# Reading the interface between a minibinder and NlpB

The starting design was a 73-residue, three-helix minibinder set against strands and loops of the outer membrane protein NlpB from Enterobacterales. All structures and binding changes described here are computational predictions, not experimental observations.

Target sequence, possibly a single domain: MQSAADDTGLPMLVVRAPFNPVWQRLPGALEKVGMKVTDSTRSQGSMALTYKPLSDSSWQELGARDPQLVSGDYKLQVGDLDNRSSLQFIDPKGHTLTQSQNDALVAVFQAAFNK

Starting binder: SSPEMSEEEAREVLRKYRLVLYKIQENGGSISALSPEEKALQEEFRENYGYYYIKHKKLFQRILKELKEEDEQ

Here is the predicted structure of the unmutated complex.
Amino acid sequence: MQSAADDTGLPMLVVRAPFNPVWQRLPGALEKVGMKVTDSTRSQGSMALTYKPLSDSSWQELGARDPQLVSGDYKLQVGDLDNRSSLQFIDPKGHTLTQSQNDALVAVFQAAFNK
Amino acid sequence: SSPEMSEEEAREVLRKYRLVLYKIQENGGSISALSPEEKALQEEFRENYGYYYIKHKKLFQRILKELKEEDEQ
């Protein structure tokens, strides 16, 4: 998993796997980091999420640092990059994450899933 | 009833931002080479249209390519 930016400079997380296996694994992965999928539309690559930050001890058990994201309703857009997939998060105010917020979230996923 | 914009509205948005977006594309998505004024313009695009771009990426990318070809004639 890698932090990146798209062709307009918007932050994204890149996964080295095709769309289908990423889509299938995402709900379980998101839940481990405090994000529950509340709705999804596969044909549009979109998921609605509810985020509740984990406790400090839960972040520590996961081996991650709290990404300092606000709680609330997020959206996730999954893009098909052929042999890779992009993940782009939209915060509860309808804004894409800043690069710093995206980097923090990528580090959480790296800690949770690259060990 | 959708917050969706028409293709013509998307084209007008992209006309405003296209020069900074071309520069970002040429730099592989990096904004590090942009001037402060160009960074402010990219941030304005992100704040106001970032969600629409992400949701409708293929449409925006097609229009941006068309505008670039027009500019290069």
């Amino acid at each position: 998993m890698q932090s990146a930016a798209d062709d307009t400079g918007l932050p994204m997380l890149v996964v080295r796997a095709p769309f289908n296996p990423v889509w299938q694994r995402l709900p379980g992965a998101l839940e481990k980091v405090g994000m529950k999928v509340t709705d999804s539309t596969r044909s549009q690559g979109s998921m609605a999420l509810t985020y509740k930050p984990l406790s400090d001890s839960s972040w520590q058990e996961l081996g991650a640092r709290d990404p300092q994201l606000v709680s609330g309703d997020y959206k996730l857009q999954v893009g098909d990059l052929d042999n890779r997939s992009s993940l782009q998060f939209i915060d509860p105010k309808g804004h894409t994450l800043t690069q710093s917020q995206n980097d923090a979230l990528v580090a959480v996923f790296q800690a949770a899933f690259n060990k | 009833s959708s917050p969706e914009m028409s293709e013509e509205e998307a084209r007008e948005v992209l006309r405003k931002y296209r020069l900074v977006l071309y520069k970002i594309q040429e730099n592989g998505g990096s904004i590090s080479a942009l001037s402060p004024e160009e960074k402010a313009l990219q941030e304005e695009f992100r704040e106001n249209y970032g969600y629409y771009y992400i949701k409708h990426k293929k449409l925006f990318q097609r229009i941006l390519k068309e505008l670039k070809e027009e500019d290069e004639q």

Much of the binder gathered around the target loop containing D7 and T8. Binder residues L21, I24, F45 and Y53 surrounded target T8, whose backbone made a hydrogen bond with binder Q42. Target D7 accepted hydrogen bonds from binder Q25, Y53 and Q61.

On helix 2, binder R46 lay against target L10 and hydrogen-bonded to T96 in another target loop, while binder Y51 and I54 rested on the strands. From helix 3, binder K57 formed a salt bridge with target D6 and a hydrogen bond with target Q88.

Each variant was built from, and compared with, the best design so far, called the parent. All substitutions were in the binder.

## 1. I24E

The predicted effect of I24E was strongly negative. Isoleucine had packed against target T8 from helix 1, and with glutamate the binder could not be placed reliably. A likely reason is the cost of stripping water from a carboxylate, especially near the target's acidic D6 and D7.

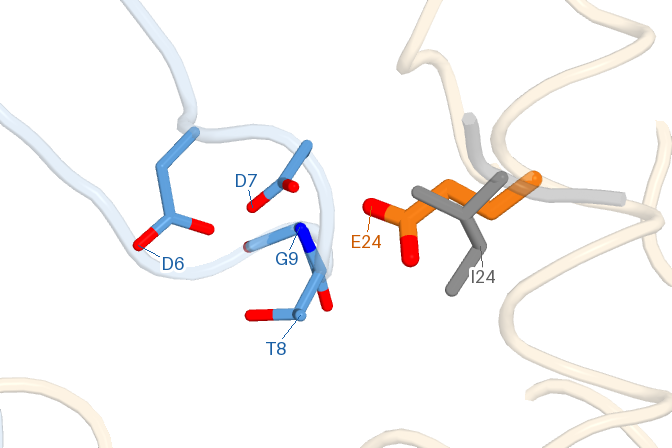
I24E laid onto the parent's pose near target D6 to G9, with the old side chain gray, the new one orange and target residues blue. The close-ups each come from a single predicted structure, whose polar contacts are dashed; the discussion ignores those that don't recur across predictions.

## 2. Q42A

Q42A had a negative predicted effect. Alanine could not replace glutamine's hydrogen bond to the backbone of target T8, and binder F45 also lost its packing there. This suggests that position 42 both held the loop and steadied it against the neighboring ring.

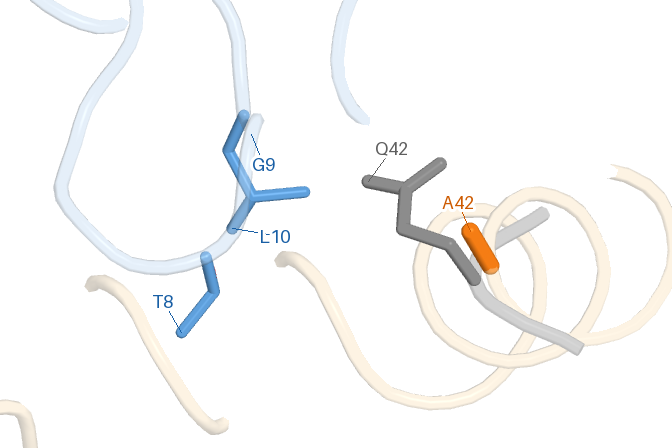
Q42A beside target T8, G9 and L10.

## 3. R15K and Q61R

Together, R15K and Q61R were predicted to be neutral. Binder position 15 had no lasting target contact with either residue. Arginine at 61 turned a hydrogen bond with target D7 into a salt bridge, but binder Q25 lost its hydrogen bond to that aspartate, and binder K57 its salt bridge with target D6. Gain and losses may have canceled.

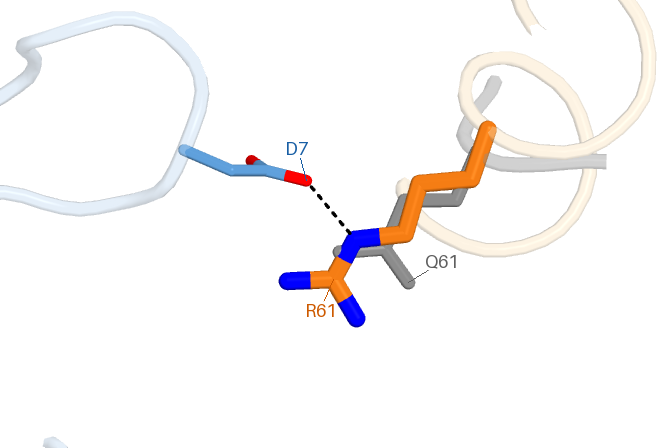
Q61R beside target D7.

## 4. I24K and Q42M

Pairing I24K with Q42M gave a strongly negative prediction. No dependable pose emerged. Lysine put a charge where isoleucine had met target T8, and methionine's side chain could not donate glutamine's hydrogen bond. Either could be responsible, although the result matched I24E in suggesting that position 24 tolerates charge poorly.

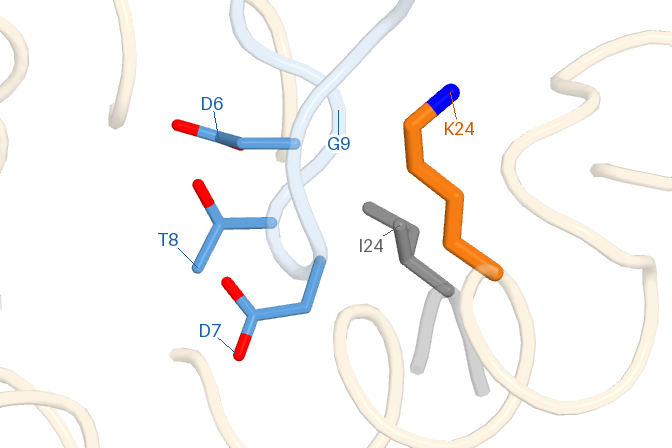
I24K near target D6, D7, T8 and G9.

## 5. L21K, G29S and Q42S

For L21K, G29S and Q42S, the predicted effect was large and negative. The binder's placement became uncertain. Lysine replaced a hydrophobic neighbor of target T8, and serine at 42 was probably too short to reach the target backbone. Binder G29, in a loop, had only grazed target A5, D6 and G9. The individual contributions could not be separated.

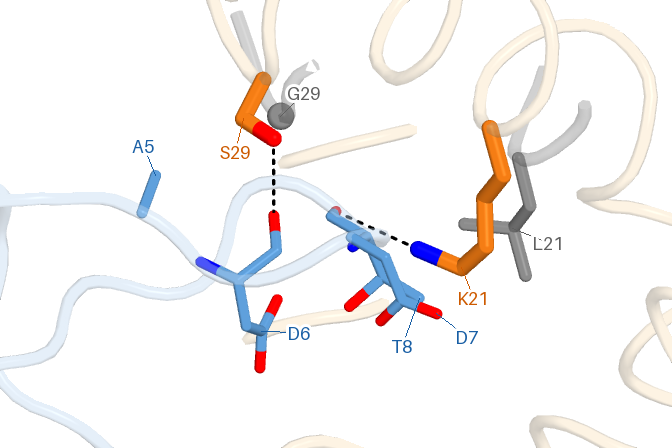
G29S and L21K near target A5 to T8.

## 6. Q25V, I54V and Q61N

The combination of Q25V, I54V and Q61N came out neutral in the prediction. Binder V25 still lay against target D7, now with a backbone-to-backbone hydrogen bond, while binder N61 and Y53 no longer bonded to that aspartate. Binder V54 kept target Q77 and Q88 but gave up L10 and T96. A neutral total can conceal opposing effects.

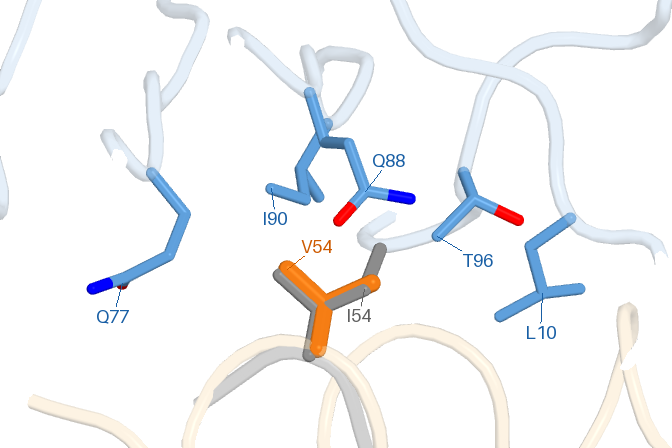
I54V among target L10, Q77, Q88, I90 and T96.

## 7. R46F

R46F alone had a strongly negative predicted effect. Arginine had leaned on target L10 while hydrogen-bonding to target T96, including its backbone. With phenylalanine, no convincing complex was found. The ring offers hydrophobic surface but no hydrogen-bond donors, so arginine's reach and polar tip probably mattered.

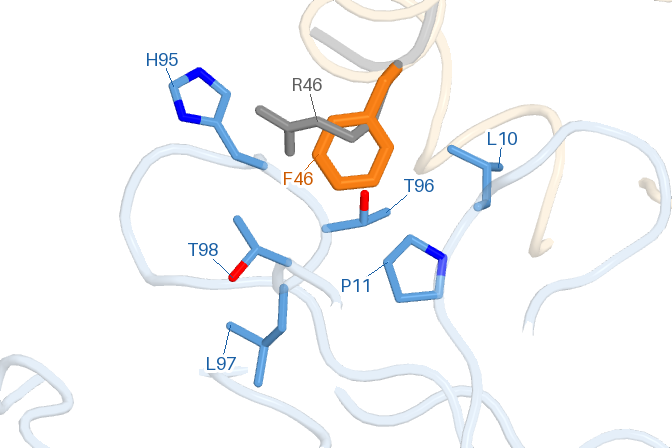
R46F near target L10, P11 and H95 to T98.

## 8. R46V and I54Q

The prediction for R46V with I54Q was sharply negative. The binder had no well-defined position. Valine could not supply arginine's bonds to target T96, and glutamine brought a polar amide where isoleucine had touched target L10 and nearby strands. Given R46F, losing arginine may have been enough.

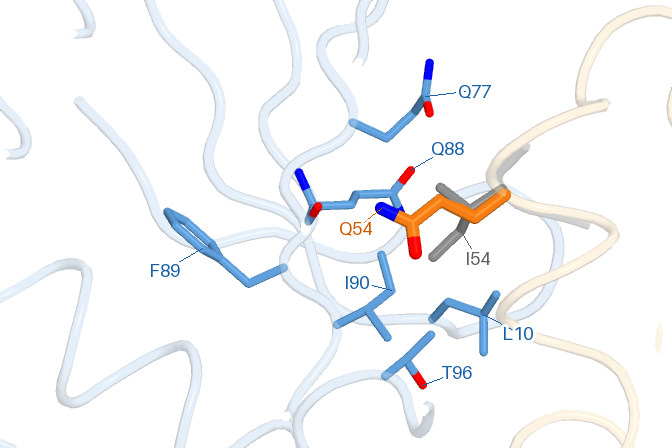
I54Q laid onto the parent's pose, near target L10, Q77, Q88 and I90.

## 9. I54V

On its own, I54V had a positive predicted effect, and this variant became the parent. Valine, one carbon smaller, stayed against target Q77 and Q88 and released target L10 and T96. Lost contacts do not explain a gain, though a smaller branched residue may have sat more comfortably on the strands. In variant 6, the accompanying substitutions had apparently offset this benefit.

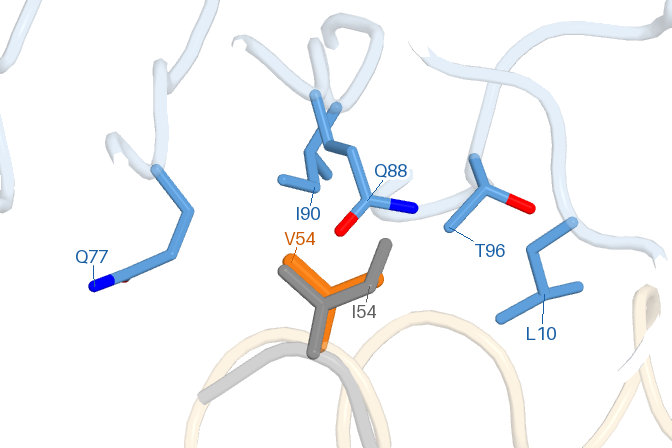
I54V facing target L10, Q77, Q88, I90 and T96.

## 10. I31H and F45S

I31H with F45S was strongly negative in the prediction. Binder I31 had only brushed target G9, whereas histidine hydrogen-bonded to its backbone. However, serine at 45 lost phenylalanine's packing on target T8. Binder R46 gained contact with target T98, but binder I24 left target T8, Y51 left target K75, and Y53 lost its bond to target D7. Opening the cluster around the threonine probably outweighed the additions.

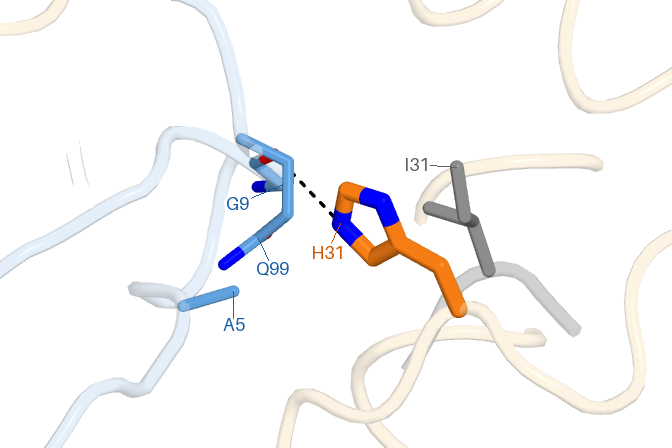
I31H near target A5, G9 and Q99.

## 11. E12Q, Q42H and F45W

The predicted effect of E12Q, Q42H and F45W was positive, and all three were carried forward. Binder position 12 stayed out of steady contact. In the parent, binder Q42 had bonded to the backbone of target T8 and G9; histidine kept the former bond and packed against the glycine. Tryptophan preserved the aromatic contact with target T8 and added a hydrogen bond. Rings that both pack and donate hydrogen bonds plausibly suit this loop, but no substitution was isolated.

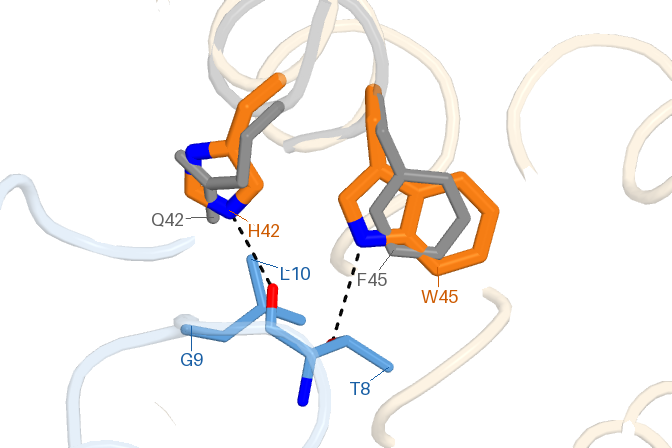
Q42H and F45W beside target T8, G9 and L10.

## 12. I31Q, Y53N and V54K

Introducing I31Q, Y53N and V54K had a large negative predicted effect. Asparagine lost tyrosine's bond to target D7 and its packing on target T8 and L10. The binder shifted, with its Q31 bonding to target Q99, its K54 leaving target Q77 and Q88 for Q44, and its I24 parting from target T8. New hydrogen bonds to the loop's backbone evidently did not compensate.

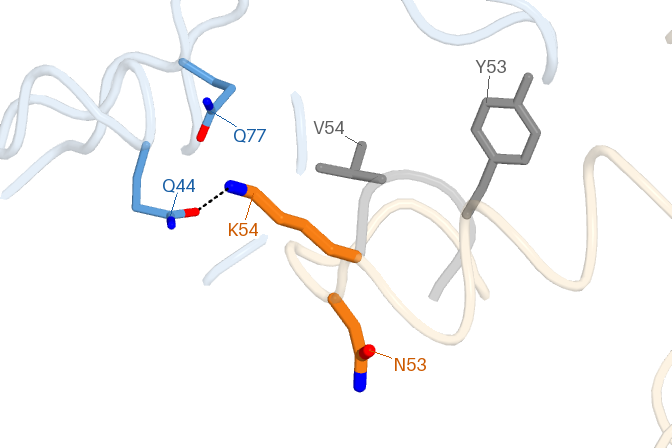
V54K and Y53N with target Q44 and Q77, the parent laid onto the new pose.

## 13. S2L and K55M

S2L and K55M produced a positive predicted effect, giving the next parent. Near the binder's N terminus, leucine reached target G94, where serine had made no lasting contact. Methionine, like lysine before it, only skimmed target Q77. Elsewhere, binder R46 regained a hydrogen bond to target T96, binder Y51 traded packing for a hydrogen bond with target K75, and binder V54 met target I90. The leucine contact or a subtle resettling of helix 2 may have helped; neither substitution was tested alone.

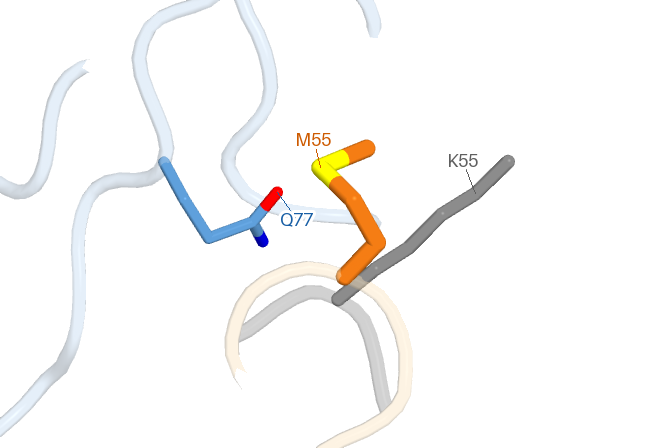
K55M beside target Q77.

## 14. R46W, M55Q and Q61R

With R46W, M55Q and Q61R, the prediction was strongly negative. No trustworthy pose remained. Binder M55 had been peripheral and Q61R tolerated in variant 3, so suspicion fell on tryptophan, whose rigid bulk seems unlikely to reproduce arginine's bonds to target T96.

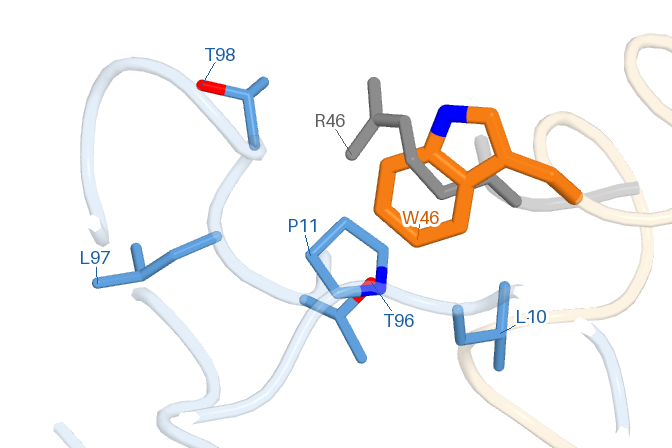
R46W near target L10, P11 and T96 to T98.

## 15. L21Y, Q25N and K57Y

L21Y, Q25N and K57Y had a heavily negative predicted effect. Tyrosine at 21 kept target T8 and added D7, but the shorter asparagine at 25 scarcely reached that aspartate. Tyrosine at 57 lost lysine's salt bridge with target D6 and bond to target Q88. Binder L2 also left target G94, and binder R46 lost a bond to target T96. Extra packing seemingly could not replace these polar interactions.

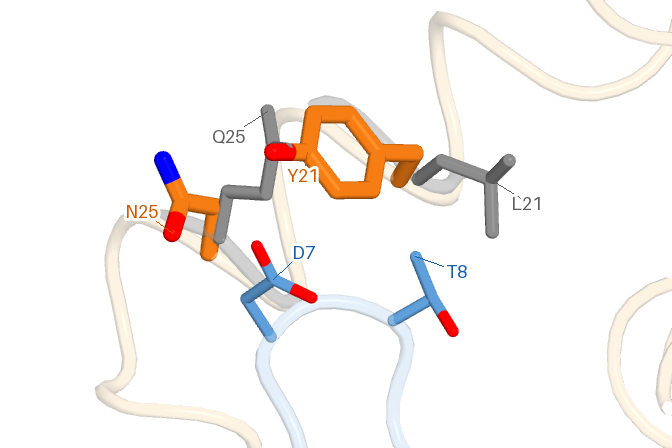
L21Y and Q25N beside target D7 and T8.

## 16. V54I, K57R and Q61R

The predicted effect of V54I, K57R and Q61R was neutral, so the parent was retained. Isoleucine recovered target L10 and T96 but lost I90. Arginine at 57 preserved lysine's links to target D6 and Q88, and arginine at 61 formed a salt bridge with target D7. Positive charge appeared acceptable beside these aspartates and may have masked a cost of restoring isoleucine.

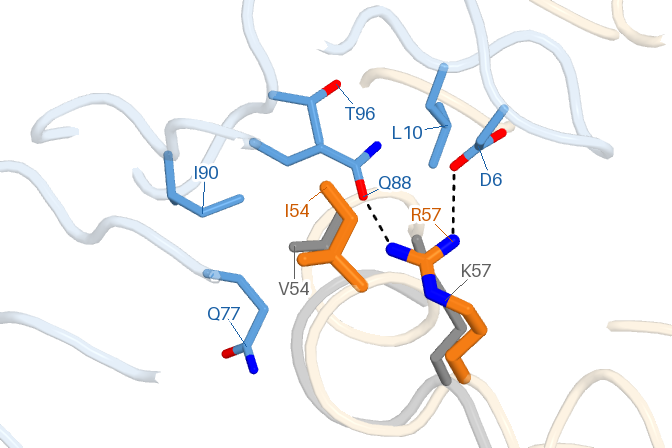
V54I and K57R near target D6, L10, Q77 and Q88.

## 17. E69A

E69A left the prediction essentially unchanged and was not kept. Neither glutamate nor alanine at this helix 3 position engaged the target steadily, consistent with the neutral result.

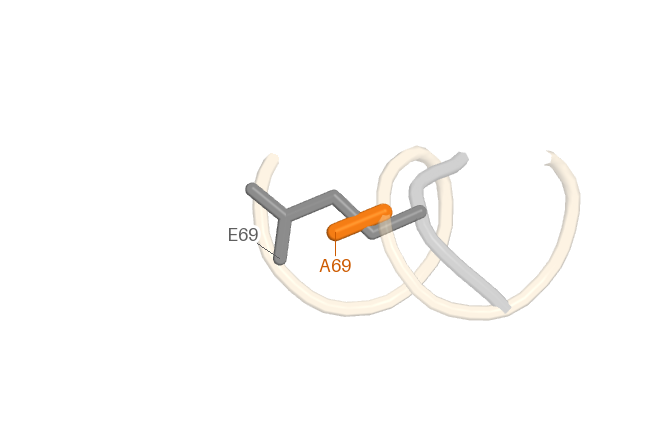
E69A, with no target residue close enough to draw.

## 18. W45Y, R46H and K57R

A strongly negative predicted effect followed W45Y, R46H and K57R. Tyrosine packed against and hydrogen-bonded to target T8, and also reached L10. Histidine touched target L10 and P11 and bonded to T96, but its backbone partner was now target L97. Binder R57 kept lysine's partners, while binder Q61 lost target D7. These contacts do not readily explain so large a drop, although losing R46 fitted the earlier pattern.

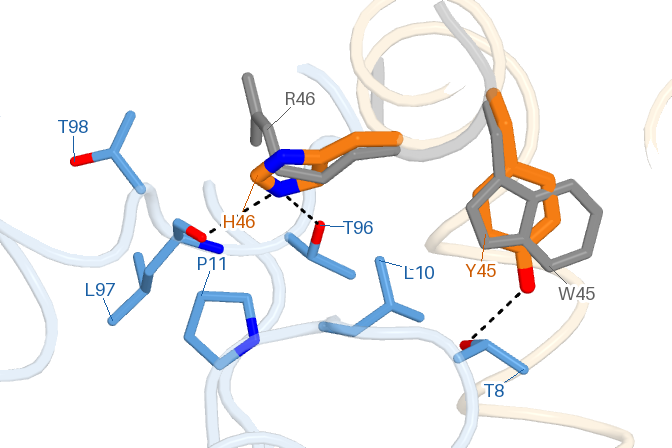
R46H and W45Y near target T8, L10, P11, T96 and L97.

## 19. H42L, W45F and M55K

For H42L, W45F and M55K, the predicted effect was strongly negative. The complex could not be modeled with confidence. Phenylalanine and lysine had both served in earlier parents, which points toward leucine at 42, whose side chain cannot hydrogen-bond to the backbone of target T8.

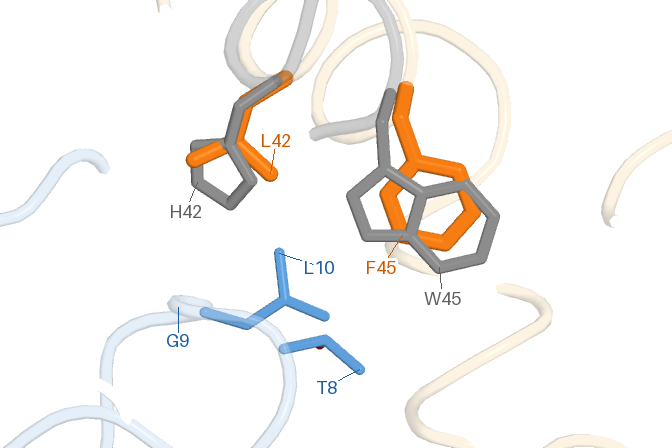
H42L and W45F beside target T8, G9 and L10.

## The final design and what the predictions favor

Variant 13 was the best overall, carrying S2L, E12Q, Q42H, F45W, I54V and K55M. Its predicted binding was far better than the starting design's, and its interface was modeled with confidence.

Final binder: SLPEMSEEEARQVLRKYRLVLYKIQENGGSISALSPEEKALHEEWRENYGYYYVMHKKLFQRILKELKEEDEQ

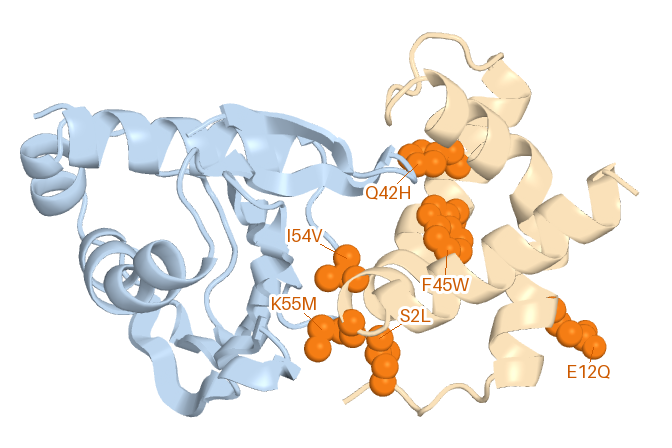
The final complex, with the target pale blue, the binder pale orange and side chains that differ from the start as orange spheres.

The predictions favor enclosing target T8 with hydrophobic residues at binder positions 21 and 24, aromatic rings at 45 and 53, and a hydrogen-bond donor at 42 that reaches the loop's backbone. They favor arginine at binder position 46, spanning target L10 and T96; every variant that replaced it fared far worse.

On the target strands, they favor a compact valine at binder position 54, alongside Y51, which was never varied. Target D6 appears suited to lysine or arginine at binder position 57, while the partners of target D7 at binder positions 25 and 61 seem more flexible. Binder L2 may add a useful contact with target G94.

The predictions argue against charge in the pocket around target T8, small polar replacements for its aromatic rings, and nonpolar side chains at binder position 42. New contacts elsewhere did not make up for disrupting that core.